# Nanobody contacts with a helix and loop of an acyl carrier protein

An acidic protein with exposed nonpolar side chains poses a mixed chemical problem: a binder must cover the greasy surface without stripping water from polar groups it cannot pair with. The target here is an acyl carrier protein from Magnetococcales, possibly a single domain of it, and the binder is a nanobody. All structures and binding changes below are computational predictions, not laboratory measurements.

Target sequence: MMNNHRDRIVTFLKTVLRPSASLDQLQDHDNLVQTGYIDSLAMLEIVAFLESEFAVDFSESGVNPVDLESVDAMLALLARHQAASASH

Starting nanobody: QVQLVESGGGLVQAGGSLRLSCVVSGSVFGVFAMGWYRQAPGKQRELVAAIINGREPVYVDSVKGRFTISKDNAKKTVYLQMNSLKPEDTADYFCNLILPGEQLISVWGQGTQVTVSS

Predicted starting complex, target first:
Amino acid sequence: MMNNHRDRIVTFLKTVLRPSASLDQLQDHDNLVQTGYIDSLAMLEIVAFLESEFAVDFSESGVNPVDLESVDAMLALLARHQAASASH
Amino acid sequence: QVQLVESGGGLVQAGGSLRLSCVVSGSVFGVFAMGWYRQAPGKQRELVAAIINGREPVYVDSVKGRFTISKDNAKKTVYLQMNSLKPEDTADYFCNLILPGEQLISVWGQGTQVTVSS
Repeated sequence: MMNNHRDRIVTFLKTVLRPSASLDQLQDHDNLVQTGYIDSLAMLEIVAFLESEFAVDFSESGVNPVDLESVDAMLALLARHQAASASH
Repeated sequence: QVQLVESGGGLVQAGGSLRLSCVVSGSVFGVFAMGWYRQAPGKQRELVAAIINGREPVYVDSVKGRFTISKDNAKKTVYLQMNSLKPEDTADYFCNLILPGEQLISVWGQGTQVTVSS
């Protein structure tokens, strides 16, 4: 599950991060905001991607931008949302 | 609660035009971004056009020069003018609104179908 989700996230990020990003050297813990790889357009597209690809819902609780700062953070976010949806 | 209602979809011949509307209802005290996405059968939802606060509108390459996104703040409406339509533009079109804050709130409409026949 985590490897499948990770691969889907990384594949998507290659389409929205700046071309100058060293994506072949990207580590799961790297901060995409501090590197400048994520701007406001990328943030918009990442939010939409997570909602569509993983069926998460940000219409009520929203998403904290810090949860989009790295691949690891996005994976943790997805895990929390899948656990939360089971309890509702 | 914020709600989005799309309209303006339909069947159109290649080369034709359609104007999509997305009406925002509810209490909205600021907008980070407004956009149109589309999803064709078996494909991922993709960004078509967006207005991000403080920036020029953005478009996916395949629609540049053909589609125009605009907004009317007084009517709380986002538009997508689609000209020179092609069969590959066939998709379900969704309006998206991102509200600012400590948490980014993402709201979607239910979509409006656009079908472009050759």

Residues are numbered sequentially along each chain, without an antibody numbering scheme. The site comprises the target's helix from Ser40 to Glu53, its loop from Phe58 to Asn64, and its helical residues Pro65 and Leu68. Replacements are always in the nanobody. Each mutant is made from, and compared with, the best design so far, called the baseline.

## The start of the target helix

The first mutant combines F32Y in CDR1 with R55E in CDR2. Phe32 only grazes target Ser40, while Arg55 hydrogen-bonds to it. Predicted binding is stronger, and this mutant becomes the baseline. Tyr32 remains a marginal contact, and Glu55 also bonds to Ser40, presumably by accepting a hydrogen bond from its hydroxyl. With so little change in contacts, the source of the gain is unclear.

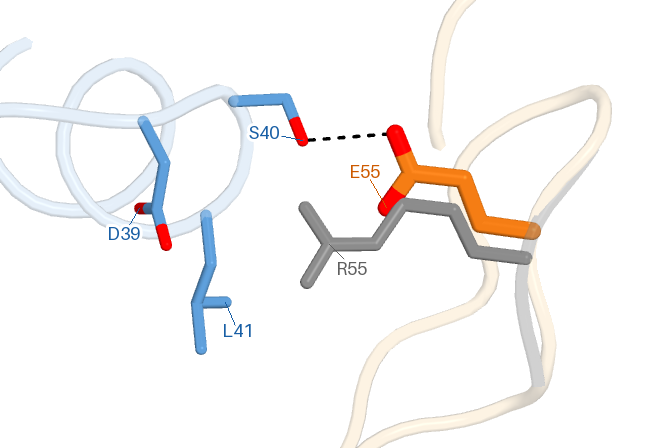
R55E beside target Asp39, Ser40 and Leu41, with the old side chain gray, the new one orange and target residues blue. The close-ups each come from a single predicted structure, whose polar contacts are dashed; the text counts only contacts that most of the models share.

## CDR3 between the target's helix and loop

P100R and Q103L both lie in CDR3. Pro100 has no persistent contact, whereas Gln103 rests against target Gly62, Val63 and Asn64 and hydrogen-bonds to the Asn64 backbone. The pair gives a predicted gain and is carried forward. Leu103 gives up that bond but stays against Val63 and Asn64, Arg100 brushes target Pro65, and the nanobody's Leu104 now leans on Val63. Added nonpolar contact may outweigh the lost bond.

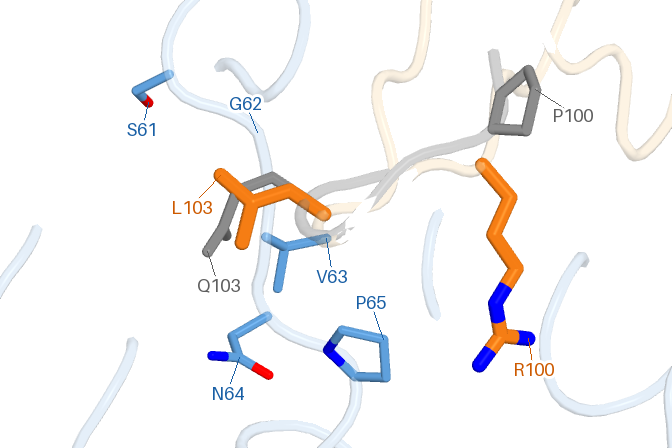
Q103L and P100R with the target segment from Ser61 to Pro65.

I98L and L104F alter two hydrophobic CDR3 residues. Ile98 touches target Leu44; Leu104 touches target Val63 and Pro65 and pairs with the Val63 backbone. The mutant outperforms the baseline in silico and replaces it. Leu98 additionally reaches target Val47, while Phe104 keeps the earlier contacts and extends to target Met43 and Leu68. The nanobody's Tyr32 also settles against Ser40 and Met43, bonding to the Ser40 backbone. Fuller coverage of this nonpolar patch is the likely cause, although the two replacements cannot be separated.

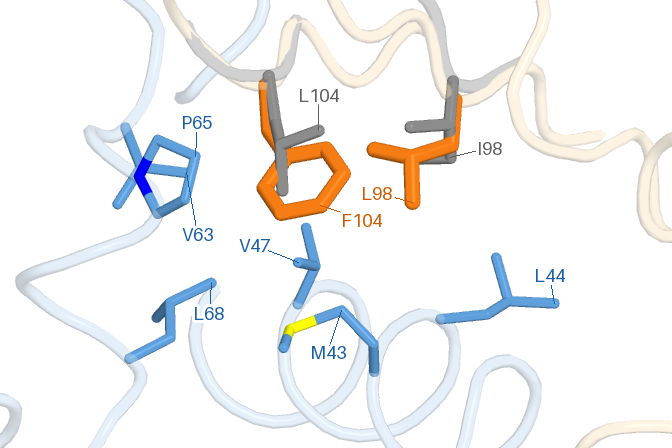
L104F and I98L among target Met43, Leu44, Val47, Val63, Pro65 and Leu68.

Another mutant carries V58I, R100W, F104I and I105H. In the baseline, Val58 contacts target Leu41, Arg100 now rests on target Pro65, Phe104 covers the patch around Val63, and Ile105 contacts target Ser59. It ranks far lower and is discarded. No reliable binding mode emerges, so loss of the Phe104 ring is only one candidate explanation.

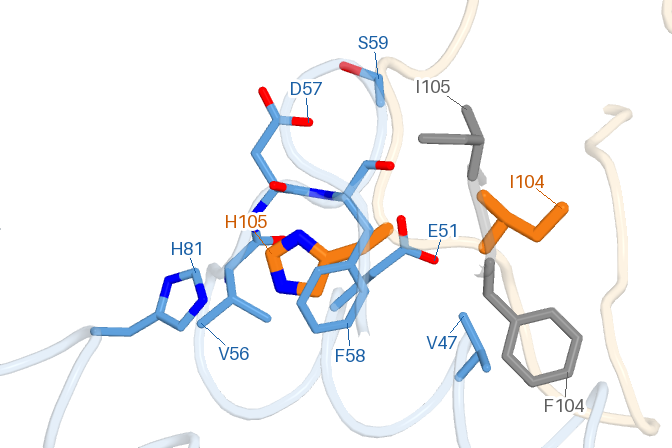
F104I and I105H superimposed on the baseline pose, near target Val47, Glu51, Phe58 and Ser59.

Y32F removes the hydroxyl from the residue bonded to the target's Ser40 backbone, and L103P replaces the leucine lying against target Val63 and Asn64. The result is a large predicted loss, and neither is kept. Phe32 still touches Ser40 and Met43 but forms no hydrogen bond, and Pro103 shifts to Gly62 and Val63. Arg100 loses target Pro65 and Phe104 loses target Leu68, suggesting that the rigid proline may also reshape CDR3.

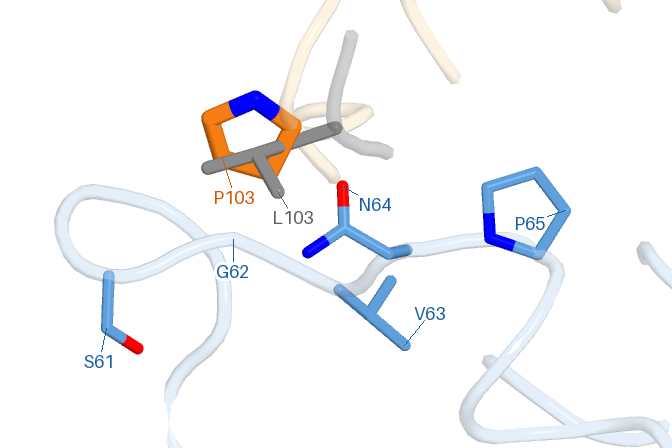
L103P beside target residues Ser61 to Pro65.

F104H and I105L replace the ring spanning target Met43, Val63, Pro65 and Leu68 and the side chain next to target Ser59. This mutant scores far below the baseline. His104 retains only the Val63 backbone bond and the Pro65 contact, and Leu105 merely skims the target loop. CDR2 also loses its Glu55 bond to target Ser40 and its Val58 contact with target Leu41. A smaller, more polar ring probably suits the greasy patch poorly.

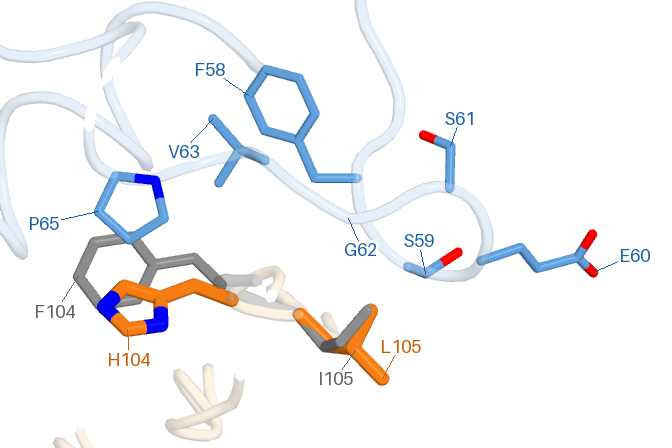
F104H and I105L along target Phe58 to Val63, with Pro65.

With L103F and I105V, the side chain against target Val63 and Asn64 grows, and the one against target Ser59 shrinks. Predicted binding is essentially unchanged, so the baseline stays. Both new residues keep their predecessors' partners, although Phe104 loses its packing against Val63. These positions appear to allow some variation in hydrophobic size, unless opposing effects cancel.

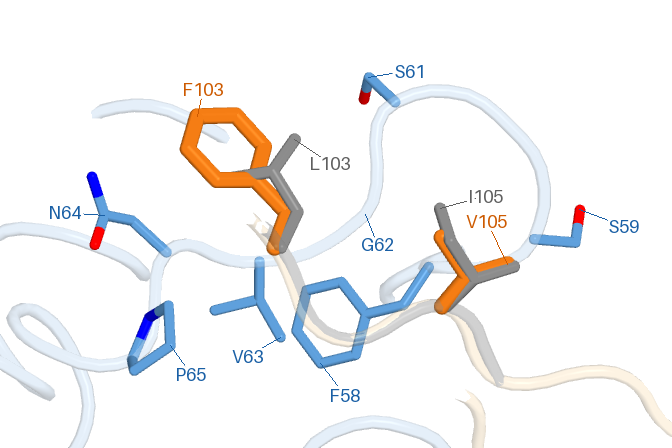
L103F and I105V beside the target loop, including Ser59, Val63 and Asn64.

## The helix face from Leu41 to Glu51

A50M enlarges a CDR2 residue that scarcely reaches target Leu44, and R100E reverses the charge of the residue on target Pro65. The mutant underperforms in silico and is not adopted. Met50 does contact Leu44, but Tyr32 loses target Met43, Leu98 loses target Val47, and Glu100 has no lasting partner. Methionine may crowd the interface, or the acidic target may disfavor glutamate at position 100.

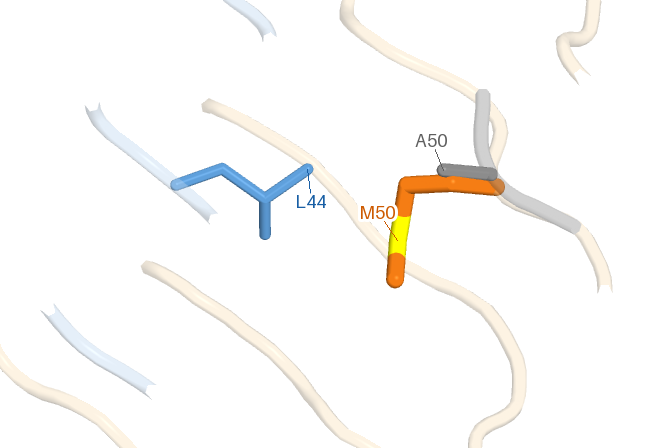
A50M next to target Leu44.

F29S, A33G, V58E and S106N are spread across the three CDRs. Phe29 has no regular contact, Ala33 touches target Leu44, and Val58 touches target Leu41. Ser106 hydrogen-bonds to target Glu51 and pairs with the backbone of target Phe58 and Ser59. The mutant ranks higher, and all four replacements enter the baseline.

Ser29 stays clear of the target, Gly33 largely withdraws from Leu44, and Glu58 still lies against Leu41. Asn106 keeps the Glu51 and Phe58 bonds, drops the one to Ser59, and nestles against target Val47 and Glu51. The nanobody's Tyr37 and Ile52 gain contact with Leu44, and its Leu47 with Leu41, while Trp108 loses packing against Glu51. The helix may be seated more closely, but no single replacement can be credited.

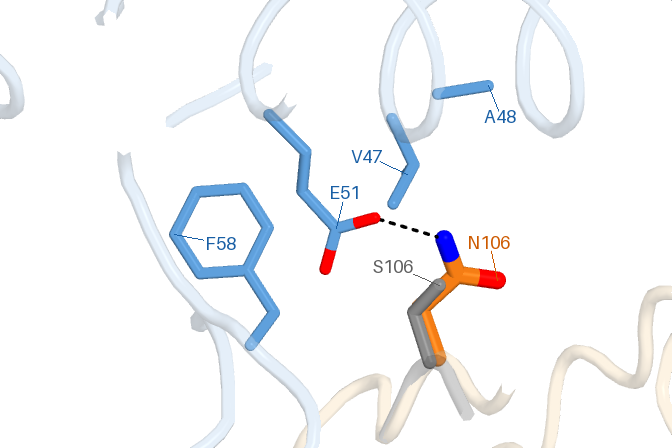
S106N with target Val47, Ala48, Glu51 and Phe58.

R100K keeps a positive charge beside target Pro65, while N106L replaces the amide bonded to target Glu51. Predicted binding is weaker, and the baseline is retained. Lys100 makes only glancing contact with Pro65. Leu106 touches target Val47 and Ala48 and preserves the Phe58 backbone bond, but its side chain has no donor for Glu51, a plausible cost beside a carboxylate.

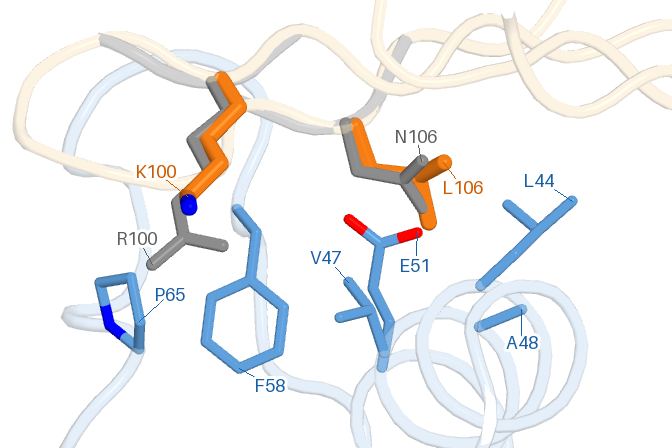
N106L and R100K with target Val47, Ala48, Glu51, Phe58 and Pro65.

F104M and N106T change the ring on the target's nonpolar patch and the amide between target Val47 and Glu51. This mutant scores below the baseline and is set aside. Met104 keeps Met43, Pro65 and the Val63 backbone bond but no longer packs against Val63 or Leu68. Thr106 bonds to Glu51 yet loses Val47 and the Phe58 backbone bond. Each seems to reproduce only part of its predecessor's role.

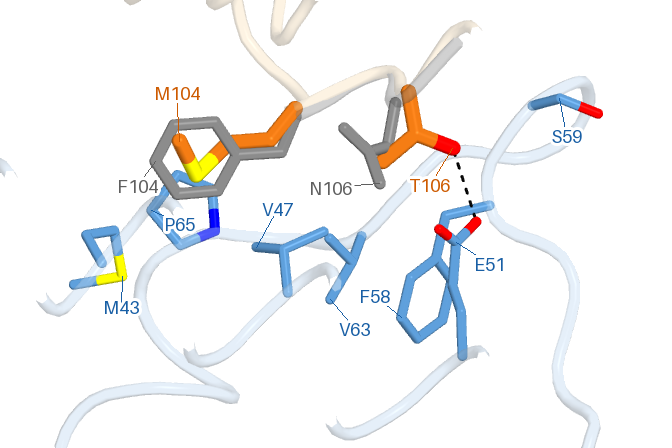
F104M and N106T with target Met43, Val47, Glu51, Phe58, Val63 and Pro65.

## Contacts spanning the helix and loop

Y32L, L98M, L103I and N106F act across the site. Tyr32 lies on target Ser40 and Met43, Leu98 on target Leu44 and Val47, Leu103 on target Gly62 to Asn64, and Asn106 on target Val47 and Glu51. Predicted binding is much weaker, and none is kept. The complex cannot be modelled with confidence; removing the groups that bond to Ser40 and Glu51 could contribute.

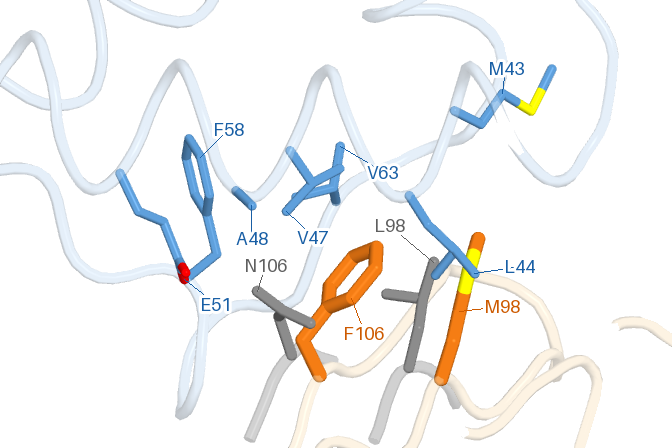
N106F and L98M near target Met43, Leu44, Val47, Glu51 and Phe58.

G33L adds a side chain where glycine sits just within reach of target Leu44, and N106K places a cation at the position bonded to target Glu51. The mutant ranks far below the baseline, with no well-defined pose. Although lysine could in principle pair with Glu51, either longer side chain may lack room against the helix.

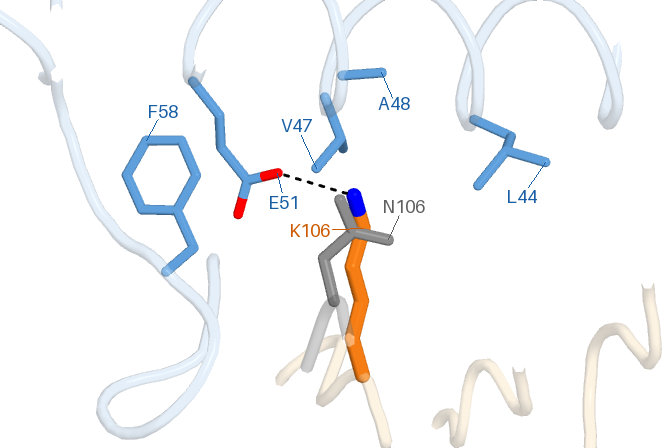
N106K near target Leu44, Val47, Ala48, Glu51 and Phe58.

L98K, L103Y, F104I and I105F rework the CDR3 residues that contact, respectively, target Leu44 and Val47, the loop around Asn64, the patch around Val63, and Ser59. A large predicted loss rules out the set. The binding geometry is uncertain, but burying lysine against nonpolar residues and removing the Phe104 ring are both plausible penalties.

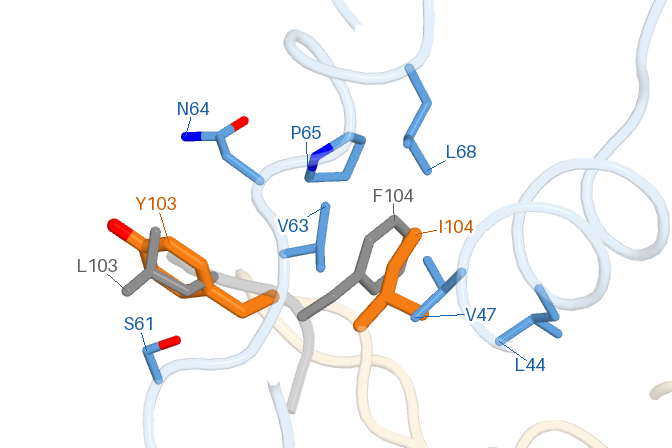
F104I and L103Y near target Leu44, Val47, Val63, Asn64, Pro65 and Leu68.

L98F enlarges the residue on target Leu44 and Val47, while F104D puts a carboxylate in place of the ring covering target Met43, Val63, Pro65 and Leu68. The mutant underperforms by a wide margin in silico and yields no dependable pose. Aspartate would be costly to dehydrate in this patch, and Phe98 may be too bulky.

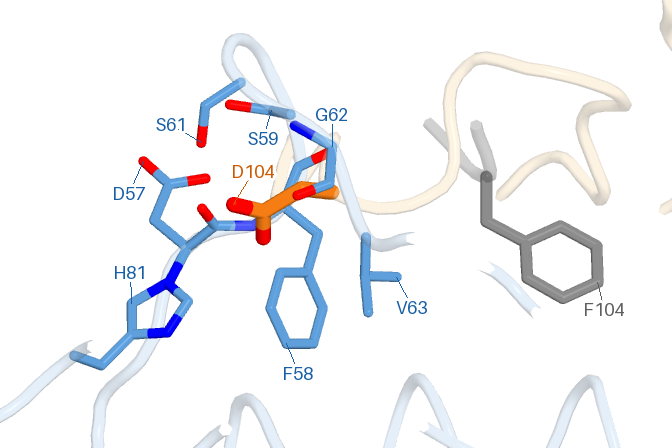
F104D superimposed on the baseline pose, near target Asp57, Phe58, Ser59 and Val63.

G33H, E58R, N96V and E102D mostly alter light contacts: Gly33 and Asn96 graze target Leu44, Glu102 grazes target Pro65, and Glu58 rests on target Leu41. The combination scores far below the baseline. Even so, Arg58 keeps Leu41 and forms a salt bridge with target Asp39, Val96 contacts Leu44, and Asp102 remains marginal. His33 now lies against target Ser40, while Tyr32 loses both Ser40 and Met43. Histidine may displace the tyrosine, at a cost the new contacts do not repay.

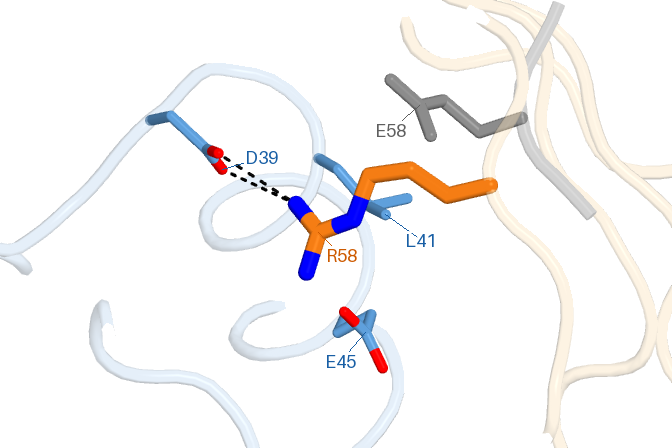
E58R with target Asp39, Leu41 and Glu45.

E102Y removes a charge at the fringe of target Pro65, and F104E introduces one where the ring meets target Met43, Val63, Pro65 and Leu68. Predicted binding is far weaker, and the baseline stands. No trustworthy arrangement of the two proteins is obtained. As with aspartate, an acid at position 104 is the likelier cause, though it is never tested alone.

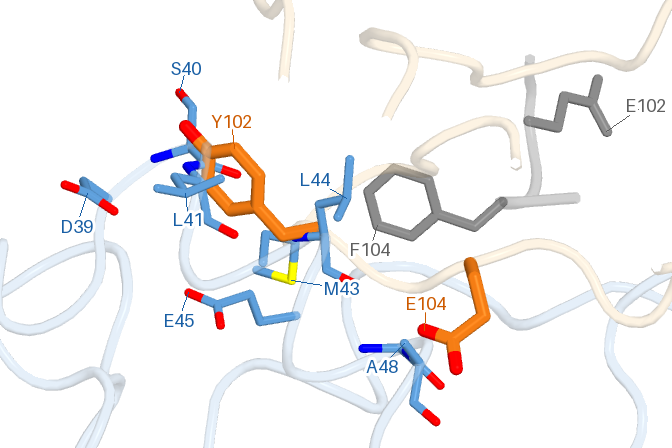
F104E and E102Y superimposed on the baseline pose, with target helix residues including Met43, Leu44 and Val47.

Y32A truncates the ring on target Ser40 and Met43, and L98M substitutes a flexible chain for the leucine on target Leu44 and Val47. The outcome is a large predicted loss, with the nanobody's placement unresolved. Alanine can supply neither tyrosine's packing nor its hydroxyl, but both mutants containing Met98 also lack Tyr32, so the effects remain entangled.

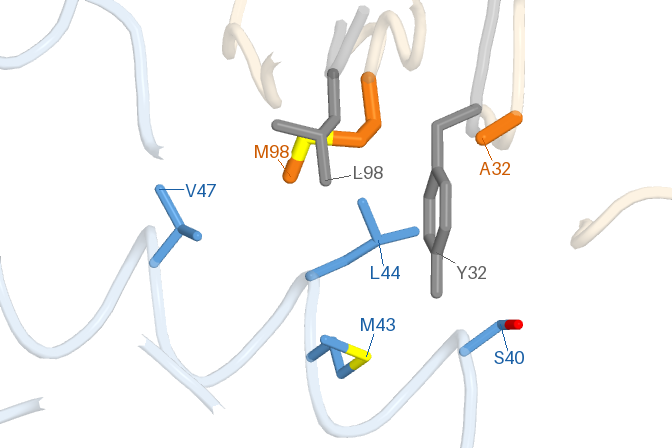
L98M and Y32A near target Ser40, Met43, Leu44 and Val47.

## The interface as a whole

The best design carries F29S, F32Y, A33G, R55E, V58E, I98L, P100R, Q103L, L104F and S106N. It ranks far above the starting nanobody, and its interface is predicted with confidence.

Final nanobody: QVQLVESGGGLVQAGGSLRLSCVVSGSVSGVYGMGWYRQAPGKQRELVAAIINGEEPEYVDSVKGRFTISKDNAKKTVYLQMNSLKPEDTADYFCNLLLRGELFINVWGQGTQVTVSS

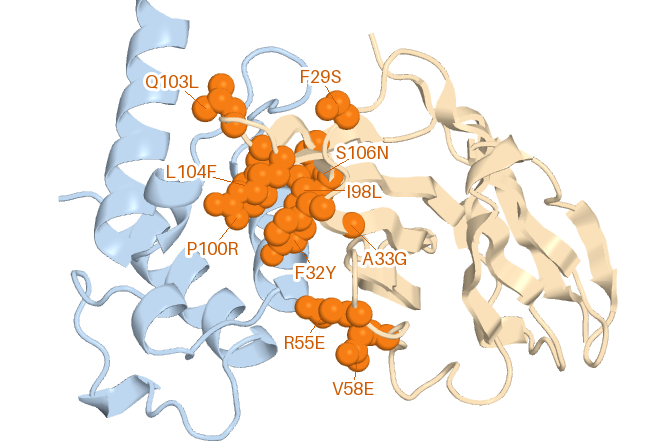
The final complex, with the target pale blue, the nanobody pale orange and the side chains that differ from the start as orange spheres.

The predictions favor a hydrophobic center with well-placed hydrogen bonds at its edges, although every preference is inferred from combined replacements. On the nanobody, Phe104 covers target Met43, Val63, Pro65 and Leu68, and Leu98 covers target Leu44 and Val47. The nanobody's Tyr37, Leu47, Ile52, Glu58 and Trp108 line the target helix. At one end, Tyr32 and Glu55 bond to target Ser40. At the other, Asn106 and Trp108 bond to target Glu51, with position 106 apparently suited to a compact polar side chain. Positions 104 and 106 also pair with the target loop's backbone. Leucine or phenylalanine at 103 and isoleucine or valine at 105 appear acceptable, and arginine is favored at 100.

The predictions argue against smaller or charged residues at 104, loss of tyrosine at 32, bulk at 33, proline at 103, lysine at 98, and long or purely nonpolar side chains at 106. They also disfavor adding a contact, even a salt bridge, at the expense of those already holding the target helix.